# Fitting a minibinder to the RNA-binding domain of Ribonuclease 3

Let's begin on the surface the binder covers. On one side, an exposed loop presents a proline, an alanine, a histidine and an arginine. On the other, lysines cluster around the start of a helix. This surface belongs to our target, the double-stranded RNA-binding (DRBM) domain of Ribonuclease 3 from Staphylococcus epidermidis.

Here is the target: DFKTQFQEYVHSQNKGDVTYQLIKEEGPAHHRLFTSEVILENKAVAEGKGKTKKESEQKAAEQAYKLMKN

And here is the starting binder, 87 residues long: LRALRRIRAIINRVAGQRLSMRTLRQRVLDIVDGLEGVLPEHAEFYRDKRTEAREADTLEDLREALSNLQEFANEEVAAQEAALRNQ

The two are predicted to dock like this:
């Protein structure tokens, strides 16, 4: 949800495309922790952690959205 | 161990199939039920996987859940094989 919300916000601001990079994956399969960065204008602008890759991206997008809206 | 290996084989087969959203979701849920029947100790993990499968919006979401189940099954088979060597 935040991935979509953040992409729409970034588009409305004419700041290009949002992409994500998985930077860390740790723990056993039943306790896997993913860390992703969200990339805007070729810069990592936030990161997030989650139990799935998708969740880590959602958390990163949420953090980026908050930072950009002040 | 035999039942766990059989479930792992099912996971591997499903991972290689091209399936509709509906069919893949049901296969993932059945796999979780099977794993819980053999390895009941990870209730929170199974609950989370059921939620992921039921709420998935894309094949990619279901494929990610299946991949995590595959890795889990591989780890648990390896652990049981190691335990048998130490008996």
């Amino acid at each position: 949800d935040f991935k979509t919300q953040f992409q729409e916000y970034v588009h409305s601001q004419n700041k290009g495309d949002v992409t994500y990079q998985l930077i860390k994956e740790e723990g056993p399969a039943h306790h896997r922790l993913f860390t992703s960065e969200v990339i805007l204008e070729n810069k990592a602008v936030a990161e997030g952690k989650g139990k799935t890759k998708k969740e880590s991206e959602q958390k990163a997008a949420e953090q980026a959205y908050k930072l950009m809206k002040n | 161990l035999r039942a766990l290996r059989r479930i792992r084989a099912i996971i591997n087969r499903v991972a290689g199939q091209r399936l509709s959203m509906r069919t893949l979701r049901q296969r993932v849920l059945d796999i979780v039920d099977g794993l819980e029947g053999v390895l009941p100790e990870h209730a929170e993990f199974y609950r989370d996987k059921r939620t992921e499968a039921r709420e998935a919006d894309t094949l990619e979401d279901l494929r990610e859940a299946l991949s995590n189940l595959q890795e889990f099954a591989n780890e648990e088979v390896a652990a049981q094989e190691a335990a048998l060597r130490n008996q």

The binder faces the target mainly with its third and fourth helices. We compare each variant with the baseline, meaning the best design so far. Every structure and every effect on binding here is inferred by computation, not measured.

## K49M

We start in the binder's third helix, where Lys49, which has no steady contact with the target, becomes methionine. Computed binding goes down sharply. The model cannot place this variant with confidence, and the contacts do not explain why.

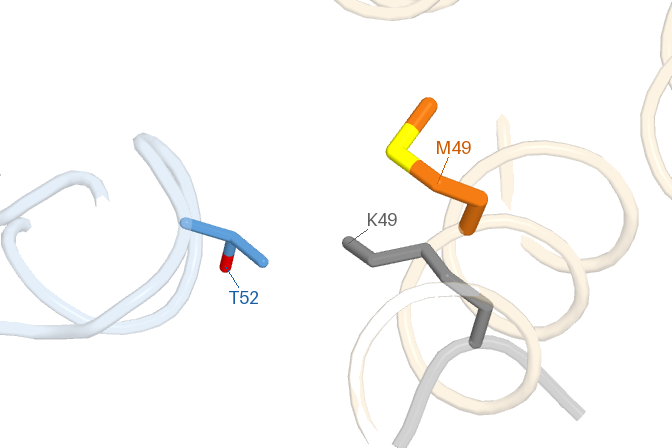
K49M is shown with target Thr52, with the old side chain gray, the new one orange and the target blue. Here and below, any dashes link polar atoms that lie close in one sampled model; the text goes by what most predictions agree on, which may be fewer bonds.

## D61R

Binder Asp61, in the fourth helix, rests against target Lys54 and forms a salt bridge with it. Substituting arginine is predicted to weaken binding greatly. No reliable pose emerges, plausibly because a positive side chain now faces a positive lysine.

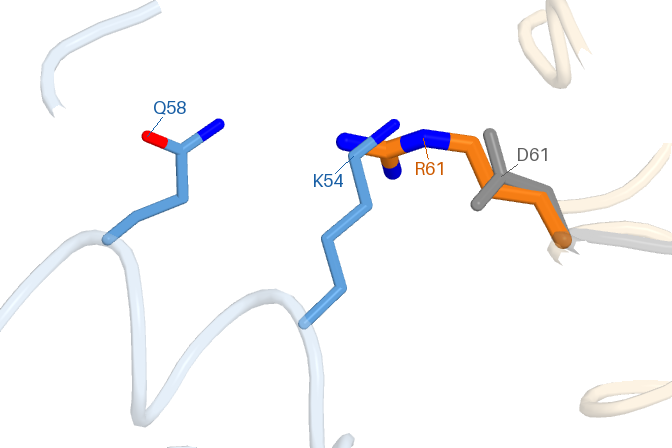
D61R is laid onto the baseline pose, with target Lys54 and Gln58.

## F45L

Phe45, in the binder's third helix, lies against target His30. With leucine here, predicted affinity is far lower, and the arrangement of the complex becomes uncertain. Leucine is still hydrophobic, so the histidine may need the broad, flat face of a ring.

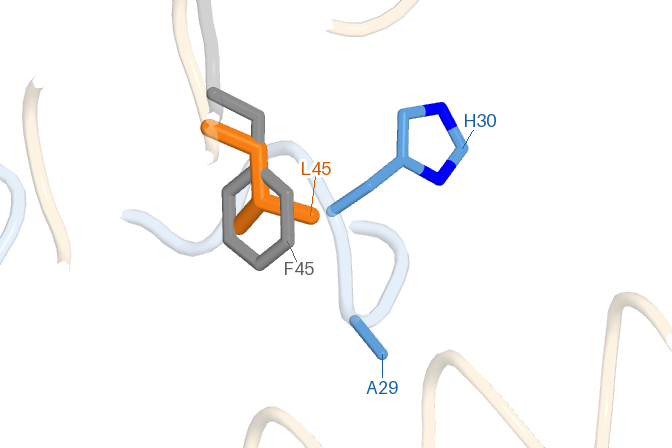
F45L appears with target Ala29 and His30.

## E75L

Binder Glu75, in the fourth helix, touches target Pro28 and Ala29, hydrogen-bonds to the Ala29 backbone and forms a salt bridge with Arg32. The leucine variant is much less likely to bind, by the model, and has no dependable pose. Leucine can make neither polar interaction, which probably accounts for the loss.

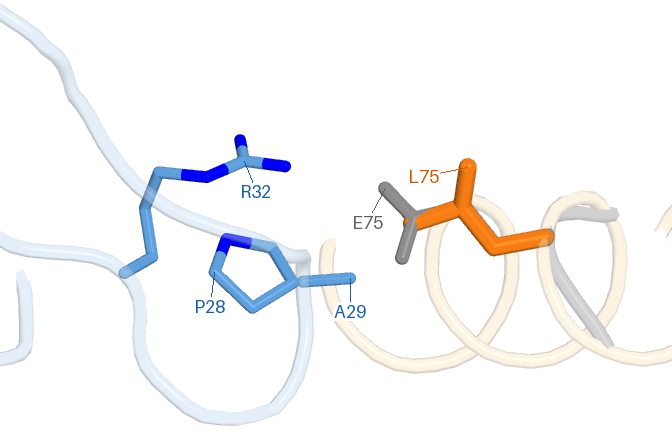
E75L is overlaid on the baseline pose, with target Pro28, Ala29 and Arg32.

## F45T and E75Q

Now threonine replaces binder Phe45, the ring against target His30, while glutamine replaces Glu75, a partner of target Arg32. The predicted effect is strongly negative, and the binder finds no convincing placement. Both a ring and a charge are gone, so we cannot assign the loss to either.

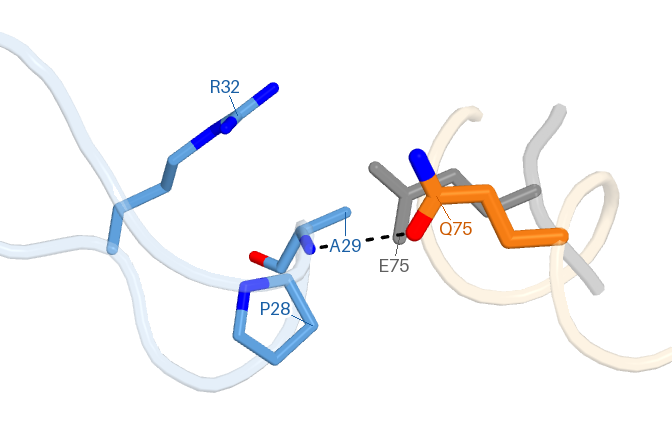
E75Q is shown with target Pro28, Ala29 and Arg32.

## E71D

Glu71, in the binder's fourth helix, pairs with target Arg32 but also sits near the like charge of target Glu25. Aspartate shortens it by one carbon. Predicted affinity is higher, and E71D enters the baseline.

Asp71 keeps both the salt bridge and the acidic neighbor, while binder Asp57 gains a salt bridge with target Lys54. The shorter side chain may let the binder sit more comfortably, though the local contacts alone do not explain the gain.

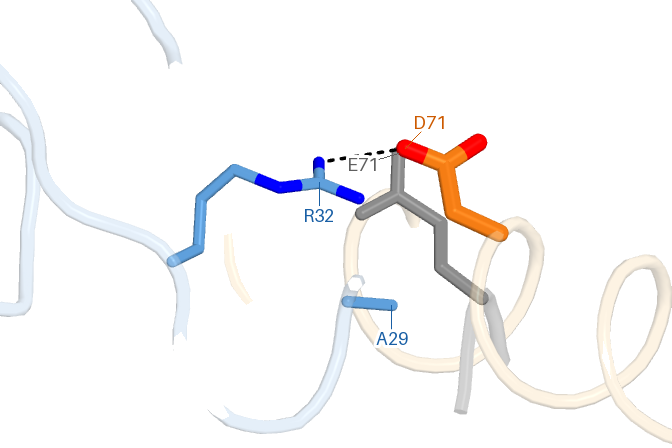
E71D is drawn with target Ala29 and Arg32.

## D61E and F72N

Binder Asp61, paired with target Lys54, becomes glutamate. Further along the fourth helix, Phe72, which leans on target His30, becomes asparagine. Computed binding goes down.

Glu61 keeps the salt bridge, but Asn72 only grazes target Ala29 and His30. Among other shifts, binder Glu44 loses its bridge to target Lys51. The missing ring is a likely cause, although this variant does not isolate it.

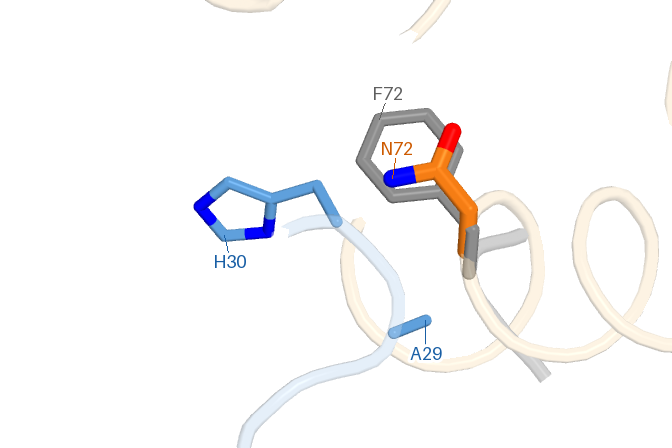
F72N appears with target Ala29 and His30.

## E64K and F72S

Glu64, in the binder's fourth helix, lies against target Lys53 and hydrogen-bonds to its backbone. It becomes lysine, while serine replaces Phe72 beside target His30. Together they are predicted to weaken binding greatly.

Lys64 forms a salt bridge with target Glu25, and Ser72 hydrogen-bonds to His30. However, binder Glu44 and Asp48 lose their bridges to target Lys51, as does binder Asp61 to target Lys54. The new contacts apparently cannot repay these losses and that of the ring.

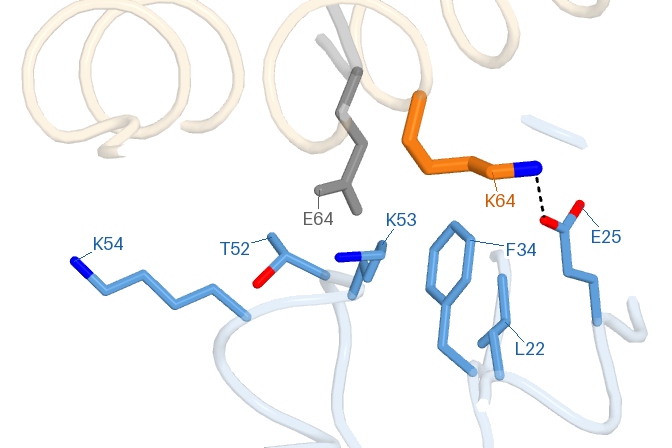
E64K is shown among target Leu22, Glu25, Phe34, Thr52, Lys53 and Lys54.

## D71T

Binder Asp71, bridged to target Arg32 and close to Glu25, changes to threonine. By the model, this variant is far less likely to bind, and its position on the target is unresolved. Both acids reach Arg32 from here, so that pairing probably matters more than relief from the nearby negative charge.

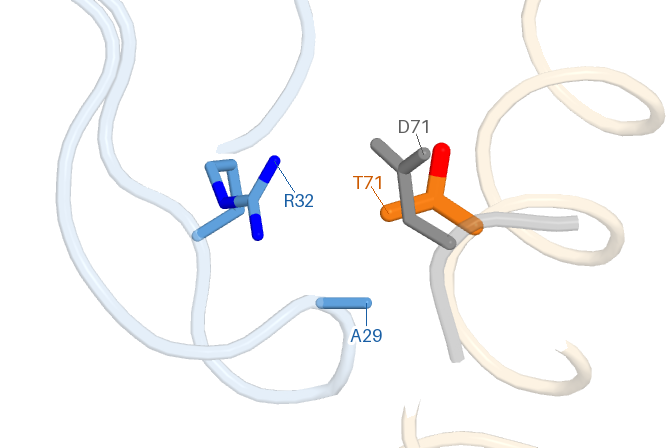
D71T is drawn with target Ala29 and Arg32.

## E75Q

Here the only substitution is glutamine for binder Glu75, which holds the target's Ala29 backbone and Arg32. The predicted effect is negative. Gln75 keeps the backbone hydrogen bond and adds one to target His30, but the salt bridge is gone. Since the two side chains are so alike in shape, this points to the value of the charge.

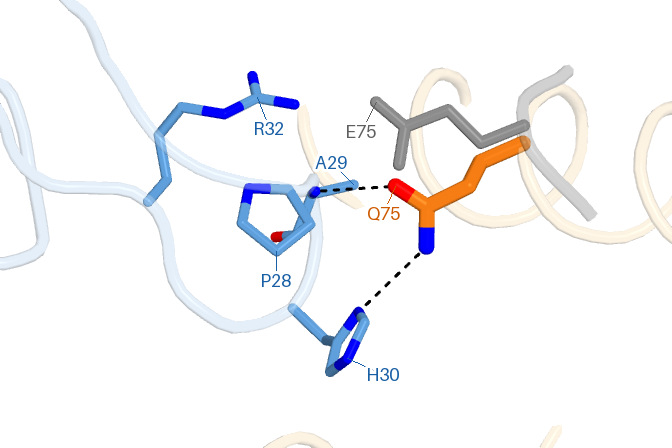
E75Q appears with target Pro28, Ala29, His30 and Arg32.

## E60K and E75D

In the binder's fourth helix, Glu60 pairs with target Lys53 and becomes lysine. Glu75, the partner of target Ala29 and Arg32, becomes aspartate. Computed binding drops steeply.

Lys60 now puts a like charge beside Lys53, while Asp75 hardly reaches Ala29 and makes no bridge to Arg32. Repulsion and insufficient reach may both contribute.

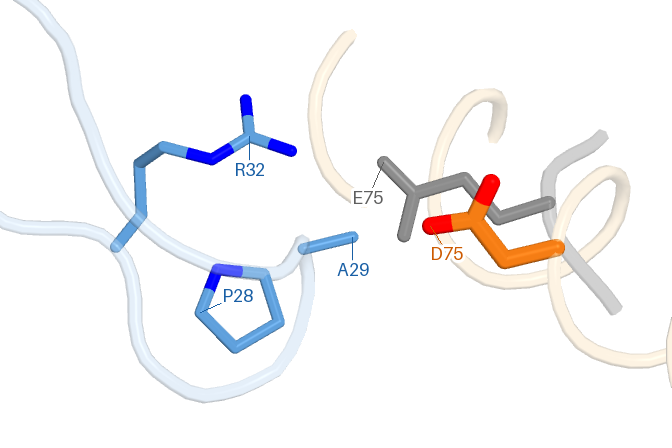
E75D is shown with target Pro28, Ala29 and Arg32.

## E64W

Tryptophan replaces binder Glu64, which touches target Lys53 and hydrogen-bonds to its backbone. This substitution is predicted to strengthen binding, and it joins E71D in the baseline.

Trp64 gives up the hydrogen bond but spreads across target Leu22, Phe34 and Lys53. Burying that nonpolar surface plausibly outweighs the lost bond.

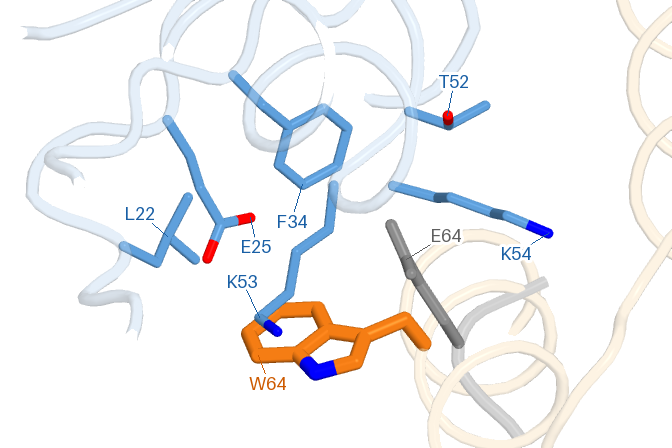
E64W is drawn among target Leu22, Glu25, Phe34, Thr52, Lys53 and Lys54.

## H42Y and W64D

His42, in a binder loop, touches target His30 and becomes tyrosine. Binder Trp64, lying over target Leu22, Phe34 and Lys53, becomes aspartate. The model finds this variant more likely to bind, so the baseline now carries H42Y, W64D and E71D.

Tyr42 stays against His30, and Asp64 both touches Lys53 and forms a salt bridge with it. The larger ring, the charge pair or both could be responsible.

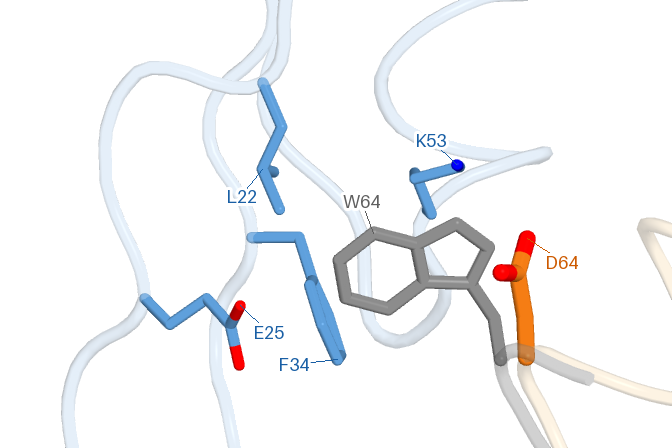
W64D appears with target Leu22, Glu25, Phe34 and Lys53.

## F72Q

Binder Phe72, still resting on target His30, becomes glutamine. Predicted affinity is lower. Gln72 contacts target Ala29 instead, and binder Phe45 also picks up that alanine. As with asparagine and serine here, a polar side chain seems a poor replacement for a ring against the histidine.

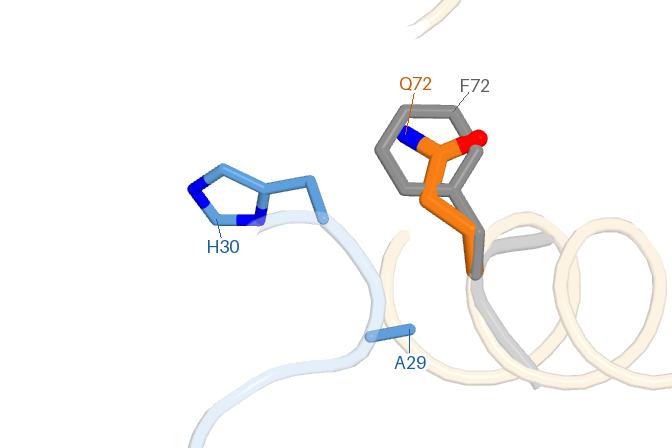
F72Q is shown with target Ala29 and His30.

## E52L and E75L

Two binder glutamates become leucine: Glu52, which touches target Thr52 from the third helix, and Glu75, which engages target Ala29 and Arg32. The predicted effect is large and negative, with no trustworthy pose. E75L alone does similar damage in the starting design, so we learn little about position 52.

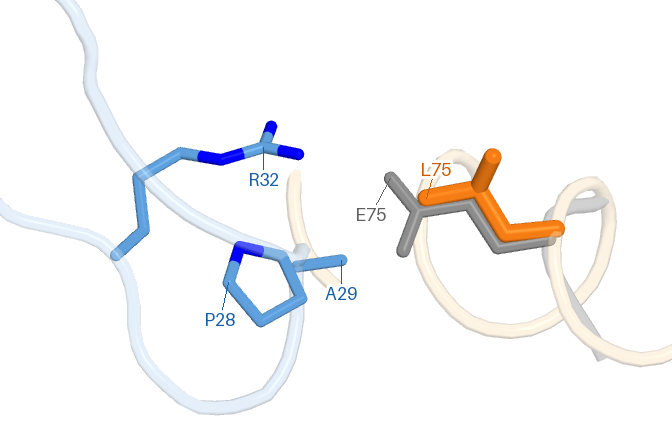
E75L from this variant is placed on the baseline pose, with target Pro28, Ala29 and Arg32.

## E75W

Now tryptophan takes the place of binder Glu75 beside target Ala29 and Arg32. Computed binding falls a long way, and the model settles on no clear complex. The ring cannot supply the salt bridge, and its bulk may crowd the target loop.

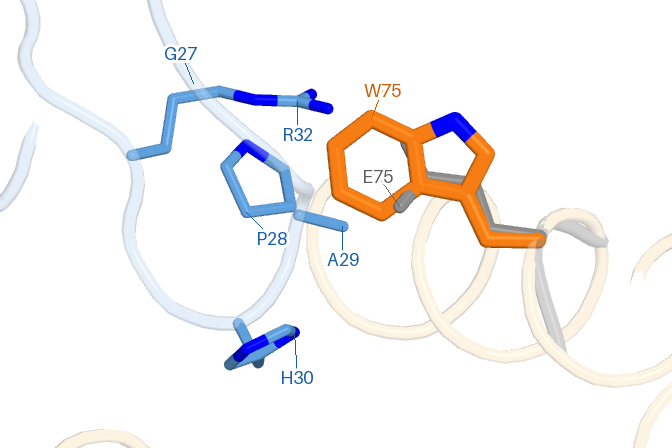
E75W is laid onto the baseline pose, with target Gly27, Pro28, Ala29, His30 and Arg32.

## N68W

Asn68, in the binder's fourth helix, hydrogen-bonds to the backbone of target Ala29. With tryptophan in its place, the binder is much less likely to bind, by the model, and cannot be positioned reliably. A small amide probably fits this close approach to the backbone where a large ring does not.

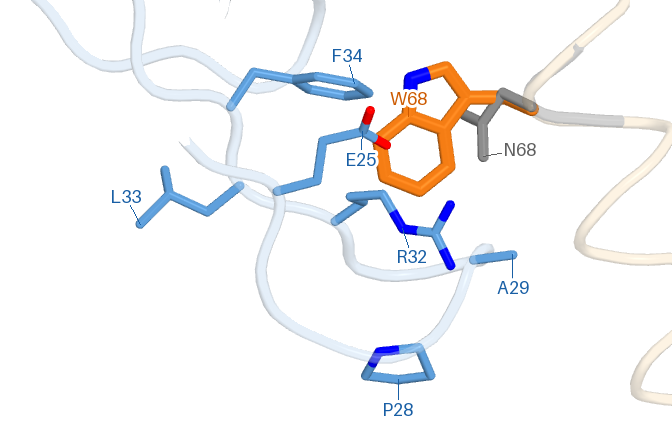
N68W is overlaid on the baseline pose, with target Glu25, Pro28, Ala29, Arg32, Leu33 and Phe34.

## D64Y

Binder Asp64, which touches and pairs with target Lys53, becomes tyrosine. Predicted affinity is much lower.

Tyr64 touches target Leu22 and Lys53 without a salt bridge, and binder Asp61 loses its bridge to target Lys54. Size alone is an unlikely explanation, given the gain with tryptophan in an earlier baseline. Perhaps tyrosine surrenders the charge without the compensation of reaching target Phe34.

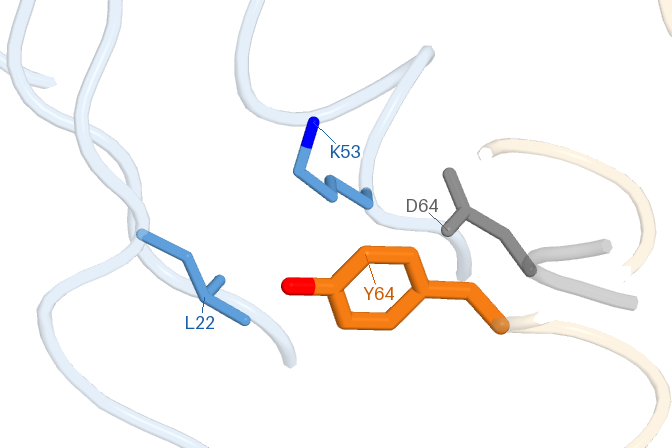
D64Y is drawn with target Leu22 and Lys53.

## E75L with Tyr42, Asp64 and Asp71

In the current baseline, binder Glu75 still holds the target's Ala29 backbone and Arg32. Replacing it with leucine is predicted to weaken binding severely, leaving no credible pose. The substitutions carried forward apparently cannot make up for those polar contacts.

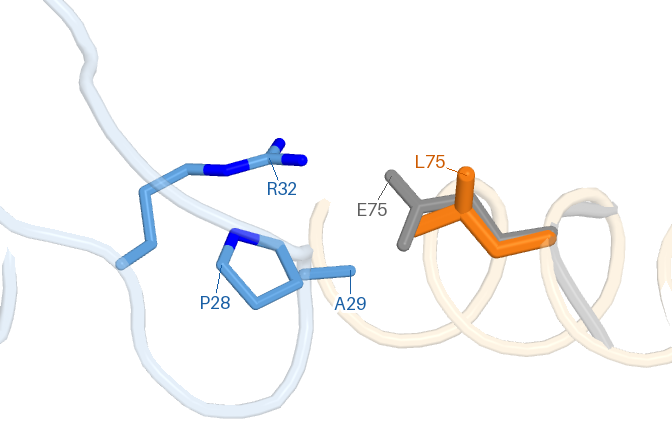
E75L is set on the baseline pose, with target Pro28, Ala29 and Arg32.

## The design with H42Y, E64D and E71D

The best design overall has this sequence: LRALRRIRAIINRVAGQRLSMRTLRQRVLDIVDGLEGVLPEYAEFYRDKRTEAREADTLEDLRDALSNLQDFANEEVAAQEAALRNQ

It differs from the start by H42Y, E64D and E71D. Its predicted affinity is far higher, and its interface is modelled with confidence.

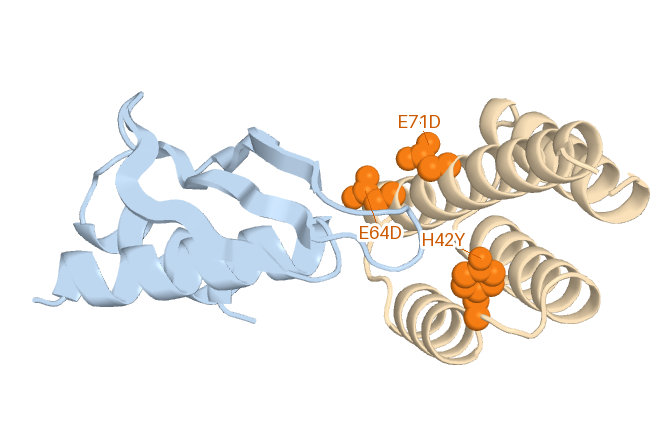
The whole complex shows the target in pale blue and the binder in pale orange, with H42Y, E64D and E71D as orange spheres.

## What this target wants from a binder

The predictions favor acidic side chains facing the target's lysines. Binder Glu44 and Asp48 meet target Lys51, binder Glu60 and Asp64 meet target Lys53, and binder Asp57 and Asp61 meet target Lys54. Position 64 also accepts tryptophan, which reaches a neighboring nonpolar patch.

At the target loop, they favor aromatic rings around His30, supplied by binder Tyr42, Phe45 and Phe72, and the binder's small Asn68 against the Ala29 backbone. Target Arg32 is best served by acids of different lengths, aspartate at binder position 71 and glutamate at 75.

The predictions argue against positive charges beside the target's lysines, against removing the rings at binder positions 45 and 72, and against neutral residues at 71 or 75. They also disfavor tryptophan at 68, tyrosine at 64 and methionine in place of binder Lys49, even though that lysine makes no steady contact with the target.